Student: What is the target?

Tutor: A DUF1573 domain-containing protein from Bacteroidota, possibly just one domain of it. Every structure and outcome here is computed, so the verdicts reflect predictions, not measured affinities.

Student: The target sequence is: MKTIFLTIVSFCFSAFAYTQETNTVVTDNPNAPEISFDKEAHDFGKIEKAGNGSCIFKFTNIGKEPLTLTNVKASCGCTTPYWPKEPIESGKSAEIKVKYDTNRIGKFSKTISVYSNAKTSMKRLKISGEVYDPYDAGAPIKEESPFSPKAQ

The starting 89-residue minibinder is: DEELHFPLQFEEEEDYYRAQQFLRRLRQMLNQRRGYYDVDNPAFRRWLRRYLRQNFPQFLQQNQIPYDFDEADVEELLRYFLRLLRRQQ

Folding the sequences together gives this model.
């Protein structure tokens, strides 16, 4: 008569339950639309007050699916973008027009953010320049205190 | 008399009001010196321009307000604030 009840001491192996999900979901559509700009910056140089502050950013859909611009934002209300709302087919080009308020005197540097369904979902464009007033004849600078009693 | 409008636009409405608070504090500081400055004095205008250029970006950074601040914005703030000071004279 042999009754061997072998109590298996379950040595818990460090058996890794490898239920690791690797989240590499960033690149899953090779046909996604893609936006390509001819230029991403525009320098107006020097512009007279109330002068022409308009420029164009041409882009092409270099992907295989239709490209739709979902929003175009300027960094301030001083800069007004105009963009196509219809889809841009594969291989086709379109334009974003940007208008800067040239009644604002001084050097400027503003960013335009272009949002789309492209693989690169946001692109930054930049405009820069300097607005001057040709009728503002500067007088010689005198060294005076910024704070002095009013003259009578 | 045209209504004065604060010239900078921010993505968040709260940041627009915080930016106005900066100018209110500057006006209070200058009110302690009434009679010692003239808004038409070029030296005062240069001082004020430098003050805005140096201190407003620090205020934006300290309050984590996103804004592309440039020299054209300095000139807009300067113009606005000079008009504000003239109204209280």
């Amino acid at each position: 008569m042999k009754t061997i009840f072998l109590t298996i001491v379950s040595f818990c192996f460090s058996a890794f339950a490898y239920t690791q999900e690797t989240n590499t979901v960033v690149t899953d559509n090779p046909n996604a639309p893609e936006i390509s700009f001819d230029k991403e910056a525009h320098d107006f140089g020097k512009i007279e007050k109330a002068g022409n502050g308009s420029c164009i950013f041409k882009f092409t859909n270099i992907g295989k699916e239709p490209l739709t611009l979902t929003n175009v934002k300027a960094s301030c209300g001083c800069t007004t973008p105009y963009w196509p709302k219809e889809p841009i087919e594969s291989g086709k080009s379109a334009e974003i027009k940007v208008k800067y308020d040239t009644n604002r005197i001084g050097k400027f540097s503003k960013t335009i953010s272009v949002y789309s369904n492209a693989k690169t979902s946001m692109k930054r464009l930049k405009i820069s320049g300097e607005v001057y007033d040709p009728y503002d004849a500067g007088a010689p600078i005198k060294e005076e205190s910024p704070f002095s009693p009013k003259a009578q | 008399d045209e209504e004065l409008h604060f010239p900078l636009q921010f993505e968040e409405e709260e940041d627009y009001y915080r930016a106005q608070q900066f100018l209110r504090r500057l006006r209070q500081m200058l009110n302690q010196r009434r009679g010692y400055y003239d808004v038409d004095n070029p030296a005062f205008r240069r001082w004020l321009r430098r003050y805005l250029r140096q201190n407003f970006p620090q205020f934006l950074q300290q309050n984590q307000i996103p804004y592309d601040f440039d020299e054209a914005d300095v000139e807009e703030l300067l113009r606005y604030f000079l008009r504000l000071l003239r109204r209280q004279q």

Where does it sit?

Tutor: On the target's Ser75 region, its basic stretch from Arg104 to Lys110, and a loop presenting Pro146 and Phe147. The binder meets the basic stretch with acidic side chains and surrounds Phe147 with Leu30, Arg33, Tyr37, Phe44 and Trp47.

Student: All mutations are in the binder. How would you estimate the effect of Arg33Ala/Asp68Ser?

Tutor: It likely impairs binding, and no reliable pose emerges. Both are loop residues: Arg33 lies against the target's Phe147, while Asp68 hydrogen-bonds to its Ser75 and Thr111. Shorter side chains may fall short of these partners, though either mutation could be responsible.

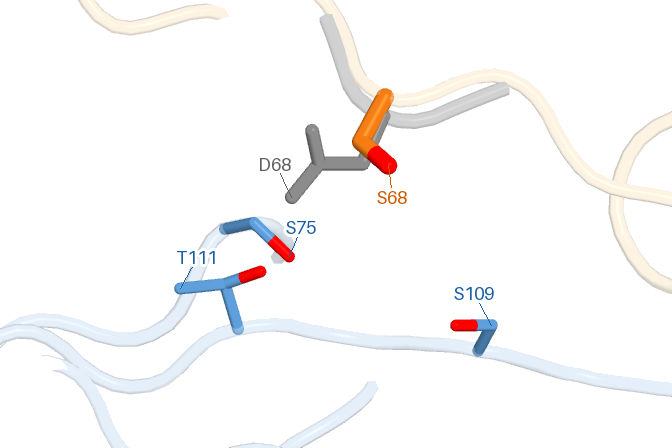
Asp68Ser, overlaid on the earlier pose near target Ser75, Ser109 and Thr111, with the old side chain gray, the new one orange and target residues blue. These views use one predicted model apiece and draw its polar contacts as dashes; the description keeps to bonds found in a majority of the models.

Student: Is Gln9Glu/Glu75Leu predicted to strengthen or weaken binding?

Tutor: Predicted to strengthen it, making this the baseline. Loop residue Gln9 only grazes the target, whereas Glu9 hydrogen-bonds to the backbone of its Gly77. In helix 4, Leu75 packs against the target's Ile105, which glutamate scarcely reaches. Leucine is a natural partner for that nonpolar side chain, but both mutations may contribute.

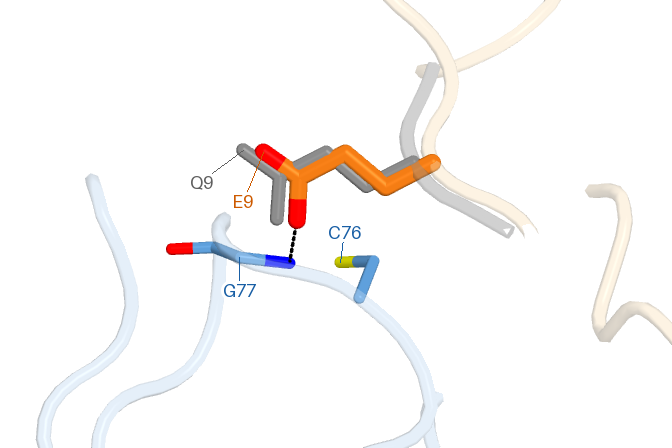
Gln9Glu beside target Cys76 and Gly77.

Student: Is Arg33Ile/Tyr36Ile/Tyr67Gly/Asp70Trp better, worse or a tie?

Tutor: Far worse in the prediction, with no dependable pose. In the baseline's loops, Arg33 and Tyr36 rest on the target's Phe147 and Pro149, Tyr67 makes only glancing contact, and Asp70 forms a salt bridge with its Lys110. Tryptophan cannot supply that charge, and branched isoleucines may fit poorly, but the effects cannot be separated.

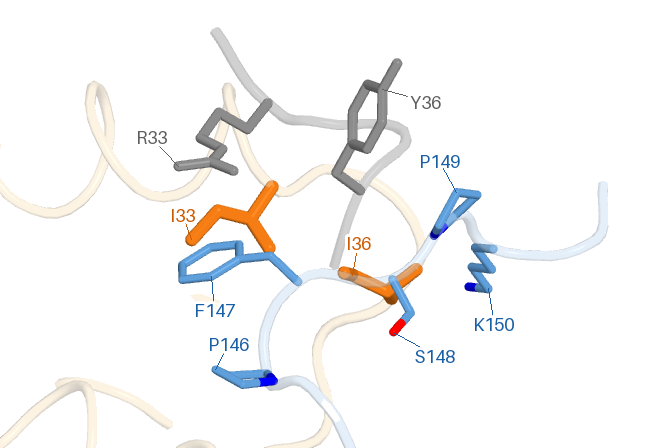
Tyr36Ile and Arg33Ile, overlaid on the earlier pose beside target Pro146 through Lys150.

Student: Does Asp38Asn/Asp70Thr/Leu75Gln/Glu76Lys weaken the interaction?

Tutor: Yes, the predicted interaction is much weaker and the pose uncertain. Loop residue Asp38 has no steady partner. However, Thr70 lacks the charge that pairs with the target's Lys110, Gln75 offers Ile105 a polar neighbor, and Lys76 puts positive charge where helix 4 meets Arg104. Together they plausibly spoil the match to this basic stretch.

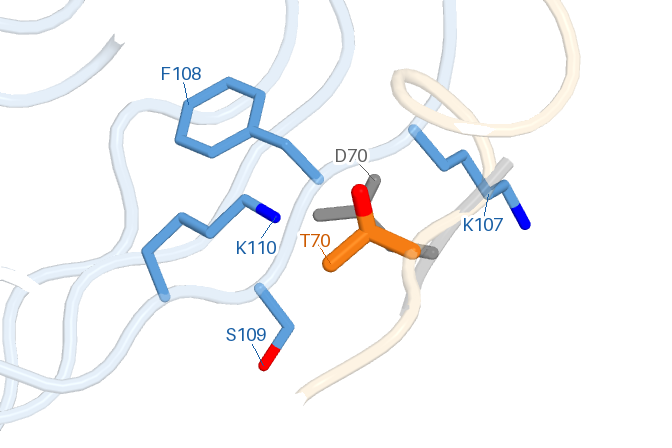
Asp70Thr, overlaid on the earlier pose near target Lys107 through Lys110.

Student: What is your estimate for Asp38Asn/Ala43Leu/Ala72Asn?

Tutor: It likely impairs binding severely, leaving no trustworthy pose. Ala43 in helix 3 nestles against the target's Glu144 and Pro146. Ala72 in helix 4 sits on its Gly106 and makes a backbone hydrogen bond with Lys107. Larger residues could crowd these close approaches, though Asp38Asn is not ruled out.

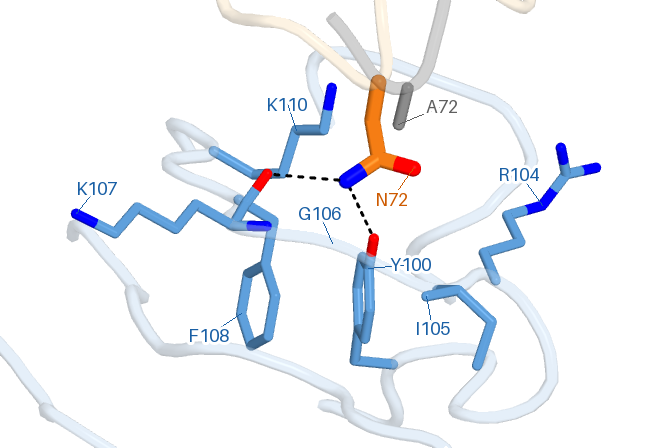
Ala72Asn near target Tyr100, Arg104, Gly106 and Lys107.

Student: Should Glu11Lys/Tyr36Asp/Trp47Gln/Asp68Asn strengthen or weaken binding?

Tutor: It is predicted to weaken it greatly, with no convincing placement. Lys11 reverses a loop charge that pairs with the target's Lys73. Asp36 and Gln47 remove rings that cover its Pro149 and its Pro146 and Phe147, respectively. Asn68 neutralizes the acid bonded to Ser75 and Thr111. Any of these could matter.

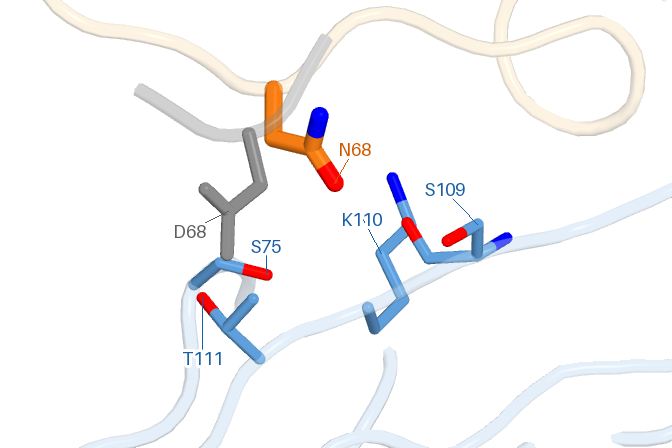
Asp68Asn near target Ser75, Ser109, Lys110 and Thr111.

Student: How would you tag Asp38Glu/Asp68Gly/Glu76Trp?

Tutor: Far worse, as modelled, and the pose is unresolved. Glu38 preserves the charge at a position without steady contact. Gly68 has no side chain for the hydrogen bonds to the target's Ser75 and Thr111, and Trp76 replaces an acid beside its Arg104 with a bulky ring. Those two seem the likelier causes.

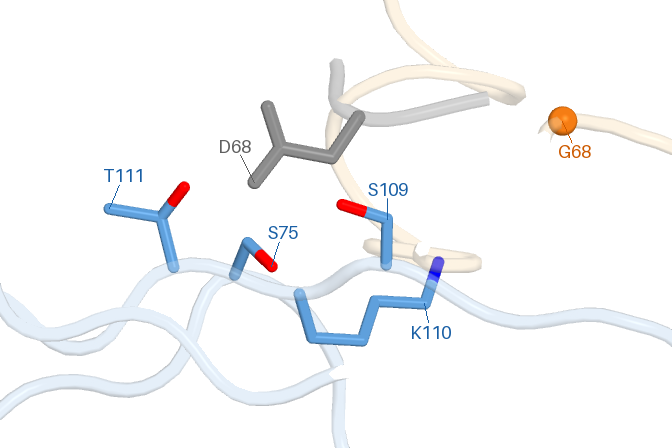
Asp68Gly, overlaid on the earlier pose near target Ser75, Lys110 and Thr111.

Student: Does Asn41Asp/Glu76Met weaken the interaction?

Tutor: Yes, it is expected to, and the binder's placement becomes unclear. Loop residue Asn41 hydrogen-bonds to the backbone of the target's Ser145. Aspartate cannot donate such a bond and might be repelled by the target's Glu144. Met76 also removes the negative charge beside Arg104, so the blame may be shared.

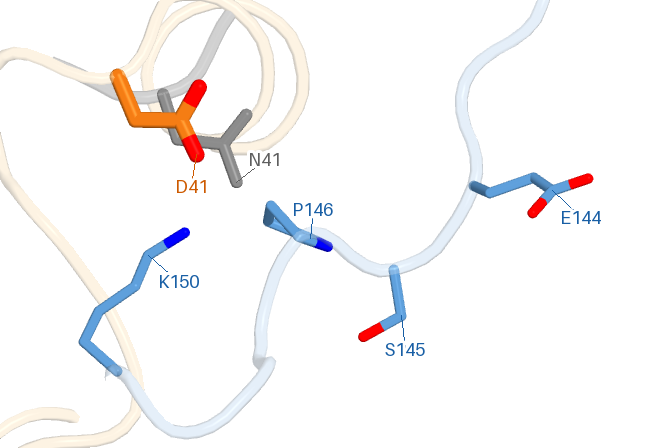
Asn41Asp near target Glu144, Ser145, Pro146 and Lys150.

Student: Would Tyr36Met/Tyr37Met/Phe44Met/Leu75Ile improve, impair or maintain binding?

Tutor: It likely maintains it, and the baseline stays. The pose shifts, and none of the methionines keeps the aromatic residues' hold on the target's Pro146 to Pro149 segment. Binder Leu30, Arg33 and Asn41 also lose their contacts, while Ile75 still packs on Ile105. The contacts don't explain the tie, but they suggest some of this packing is dispensable.

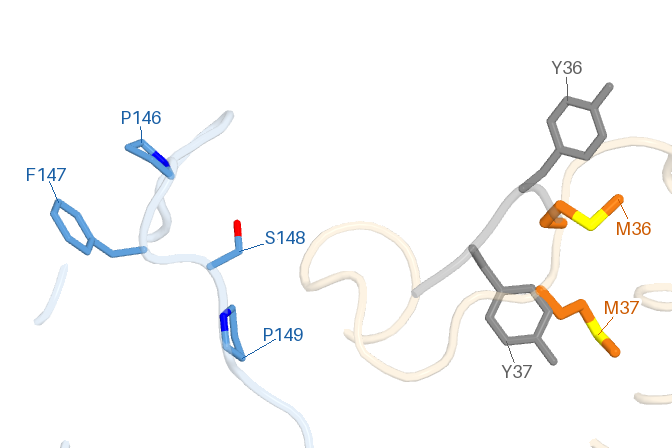
Tyr36Met and Tyr37Met near target Pro146 through Pro149.

Student: Is Asp70Glu/Glu76Asp predicted to strengthen or weaken binding?

Tutor: To weaken it sharply, with no credible pose. Asp70 touches the target's Phe108, bonds to the Ser109 backbone and pairs with Lys110, while Glu76 lies against Arg104. Both charges survive, but one side chain lengthens and the other shortens, which may misplace them in this baseline.

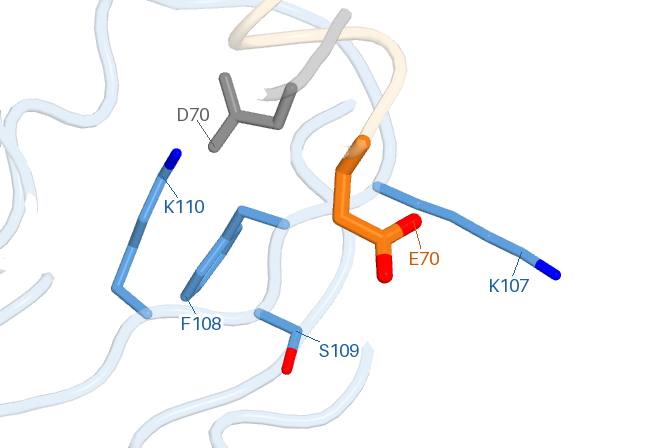
Asp70Glu near target Lys107 through Lys110.

Student: Better, worse or tie for Glu12Tyr/Tyr36Ser/Trp47Tyr/Pro57Gly?

Tutor: Better, by prediction, and it becomes the baseline. Ser36 gives up packing on the target's Pro149 but keeps the backbone pairing with Ser148, and its small hydroxyl side chain adds a hydrogen bond there. In helix 3, Tyr47 covers Pro146 and Phe147 as tryptophan does. Positions 12 and 57 have no steady contact before or after. The added bond may help, but it isn't tested alone.

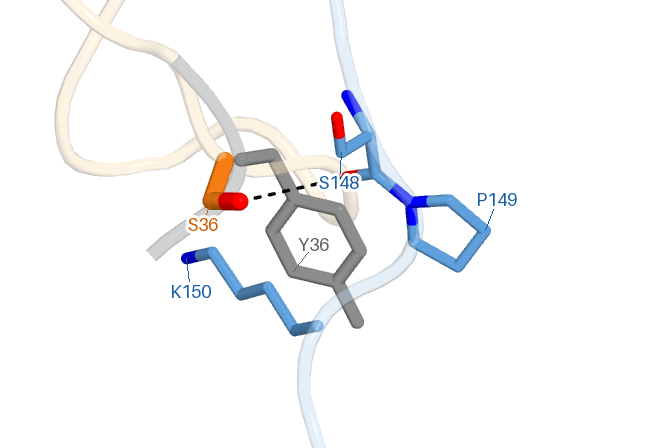
Tyr36Ser beside target Ser148, Pro149 and Lys150.

Student: Does Pro7Leu/Asp70Glu/Glu76Asp weaken the interaction?

Tutor: No, the predicted interaction tightens greatly, and this is the new baseline. Leu7 in helix 1 only brushes the target's Ser75 and Cys76, where proline has no steady contact. Nearby, however, binder Phe6 and Glu9 gain backbone hydrogen bonds with Gly77 and Ser75. Removing proline's rigid ring may let that segment settle.

Glu70 trades aspartate's polar bonds for packing along the target's Lys107 to Ser109, and Asp76 now forms a salt bridge with Arg104. Binder Asp68 loses its bonds to Ser75, Lys110 and Thr111. The same pair of acid swaps fares badly in the earlier baseline, so its effect seems to depend on Leu7, the previous round's mutations, or both.

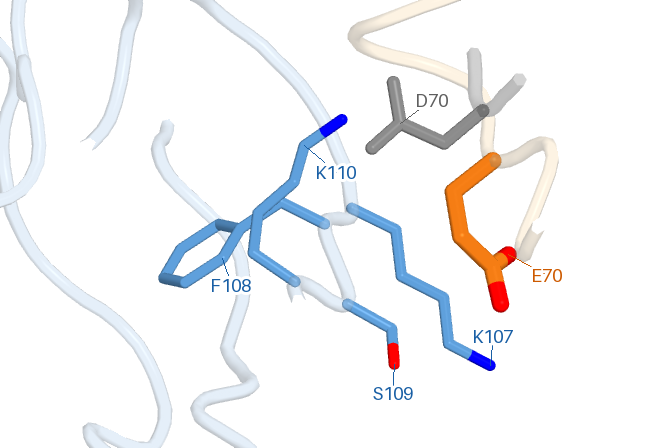
Asp70Glu alongside target Lys107, Phe108, Ser109 and Lys110.

Student: What do you expect from Gly35Asp/Asp76Ile?

Tutor: It likely impairs binding badly, and no firm pose remains. Ile76 cannot form the salt bridge with the target's Arg104. Gly35 lies in a loop skimming the target's Ser148 to Lys150, where adding a side chain could crowd the contact or strain the turn.

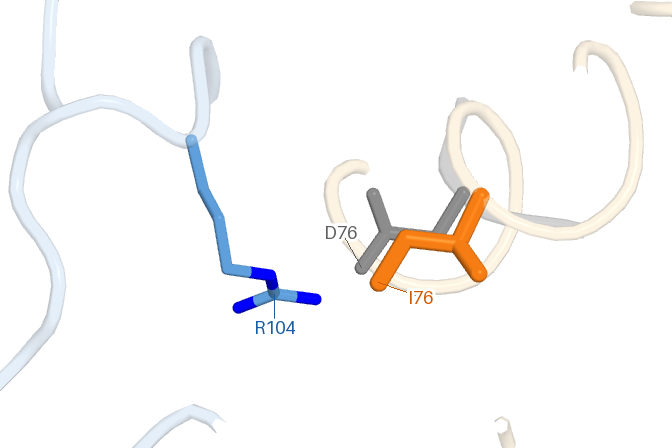
Asp76Ile, overlaid on the earlier pose beside target Arg104.

Student: Should Glu9Asp/Leu30Ala/Phe44Tyr/Asp76Glu strengthen or weaken binding?

Tutor: The prediction is weaker binding. Asp9 retains the backbone bond to the target's Ser75 but loses packing on Ser75 and Cys76. Ala30 in helix 2 no longer reaches Phe147, and Tyr44 in helix 3 merely grazes Pro146. Glu76 touches Arg104 without the salt bridge. Binder Ser36 and Asn41 also lose hydrogen bonds to the target's backbone, and new packing of Tyr47 on Ser145 apparently does not compensate.

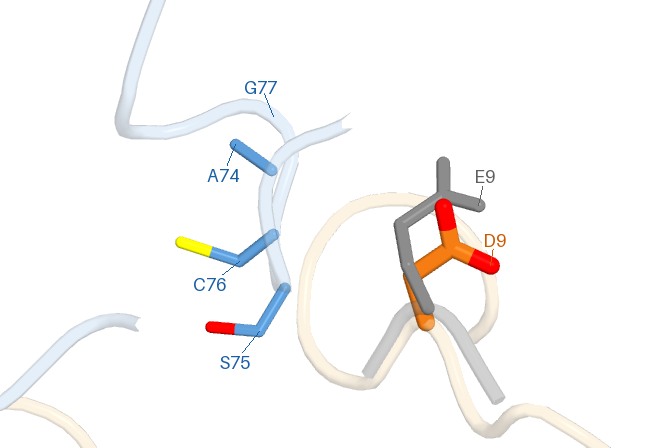
Glu9Asp near target Ala74 through Gly77.

Student: How would you tag Tyr37Lys/Arg46Ile?

Tutor: A predicted tie, so neither is carried forward. Lys37 loses tyrosine's packing on the target's Phe147. In helix 3, Ile46 just brushes the target's Ile141 and Glu143, where arginine has no steady contact in this baseline. Binder Ser36, Asn41 and Ala43 also lose contacts with that loop. Why this costs so little is unclear from the contacts.

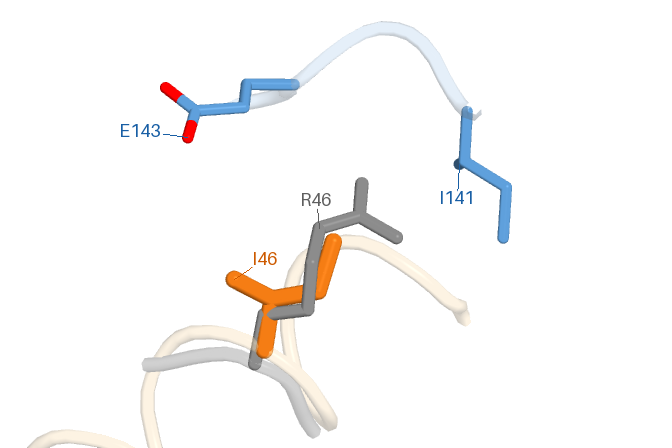
Arg46Ile near target Ile141 and Glu143.

Student: Which design is best overall?

Tutor: The one from round twelve, carrying Pro7Leu/Gln9Glu/Glu12Tyr/Tyr36Ser/Trp47Tyr/Pro57Gly/Asp70Glu/Glu75Leu/Glu76Asp. Its interface is confidently modelled, and its predicted binding is far better than the starting design's.

Its sequence is: DEELHFLLEFEYEEDYYRAQQFLRRLRQMLNQRRGSYDVDNPAFRRYLRRYLRQNFGQFLQQNQIPYDFEEADVLDLLRYFLRLLRRQQ

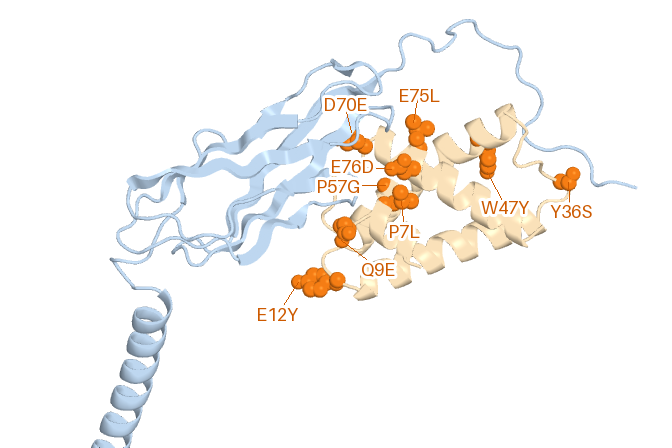
The final complex, with the target pale blue, the binder pale orange and side chains that differ from the start as orange spheres.

Student: So what does this target want from a binder?

Tutor: The predictions favor acids facing its basic residues: binder Asp73 and Asp76 at Arg104, Asp73 also at Lys110, and Asp68, which ends up paired with Lys126. Alongside them, they favor small Ala72 against the target's Gly106, leucine or perhaps isoleucine at binder position 75 against Ile105, and Glu70 along the strand, provided the surrounding sequence suits it. Binder Phe6 and Glu9 supply backbone pairing with the target's Gly77 and Ser75.

Around the target's Pro146 and Phe147, the best design uses nonpolar and aromatic side chains at binder positions 30, 37, 44 and 47, with Ser36 and Asn41 hydrogen-bonding nearby. The ties suggest this region has some latitude.

The predictions disfavor variants that remove the acid at binder position 68, 70 or 76, or enlarge Gly35, Ala43 or Ala72. Since every round combines mutations, these preferences are inferences, and even a charge-preserving swap needs judging in its own context.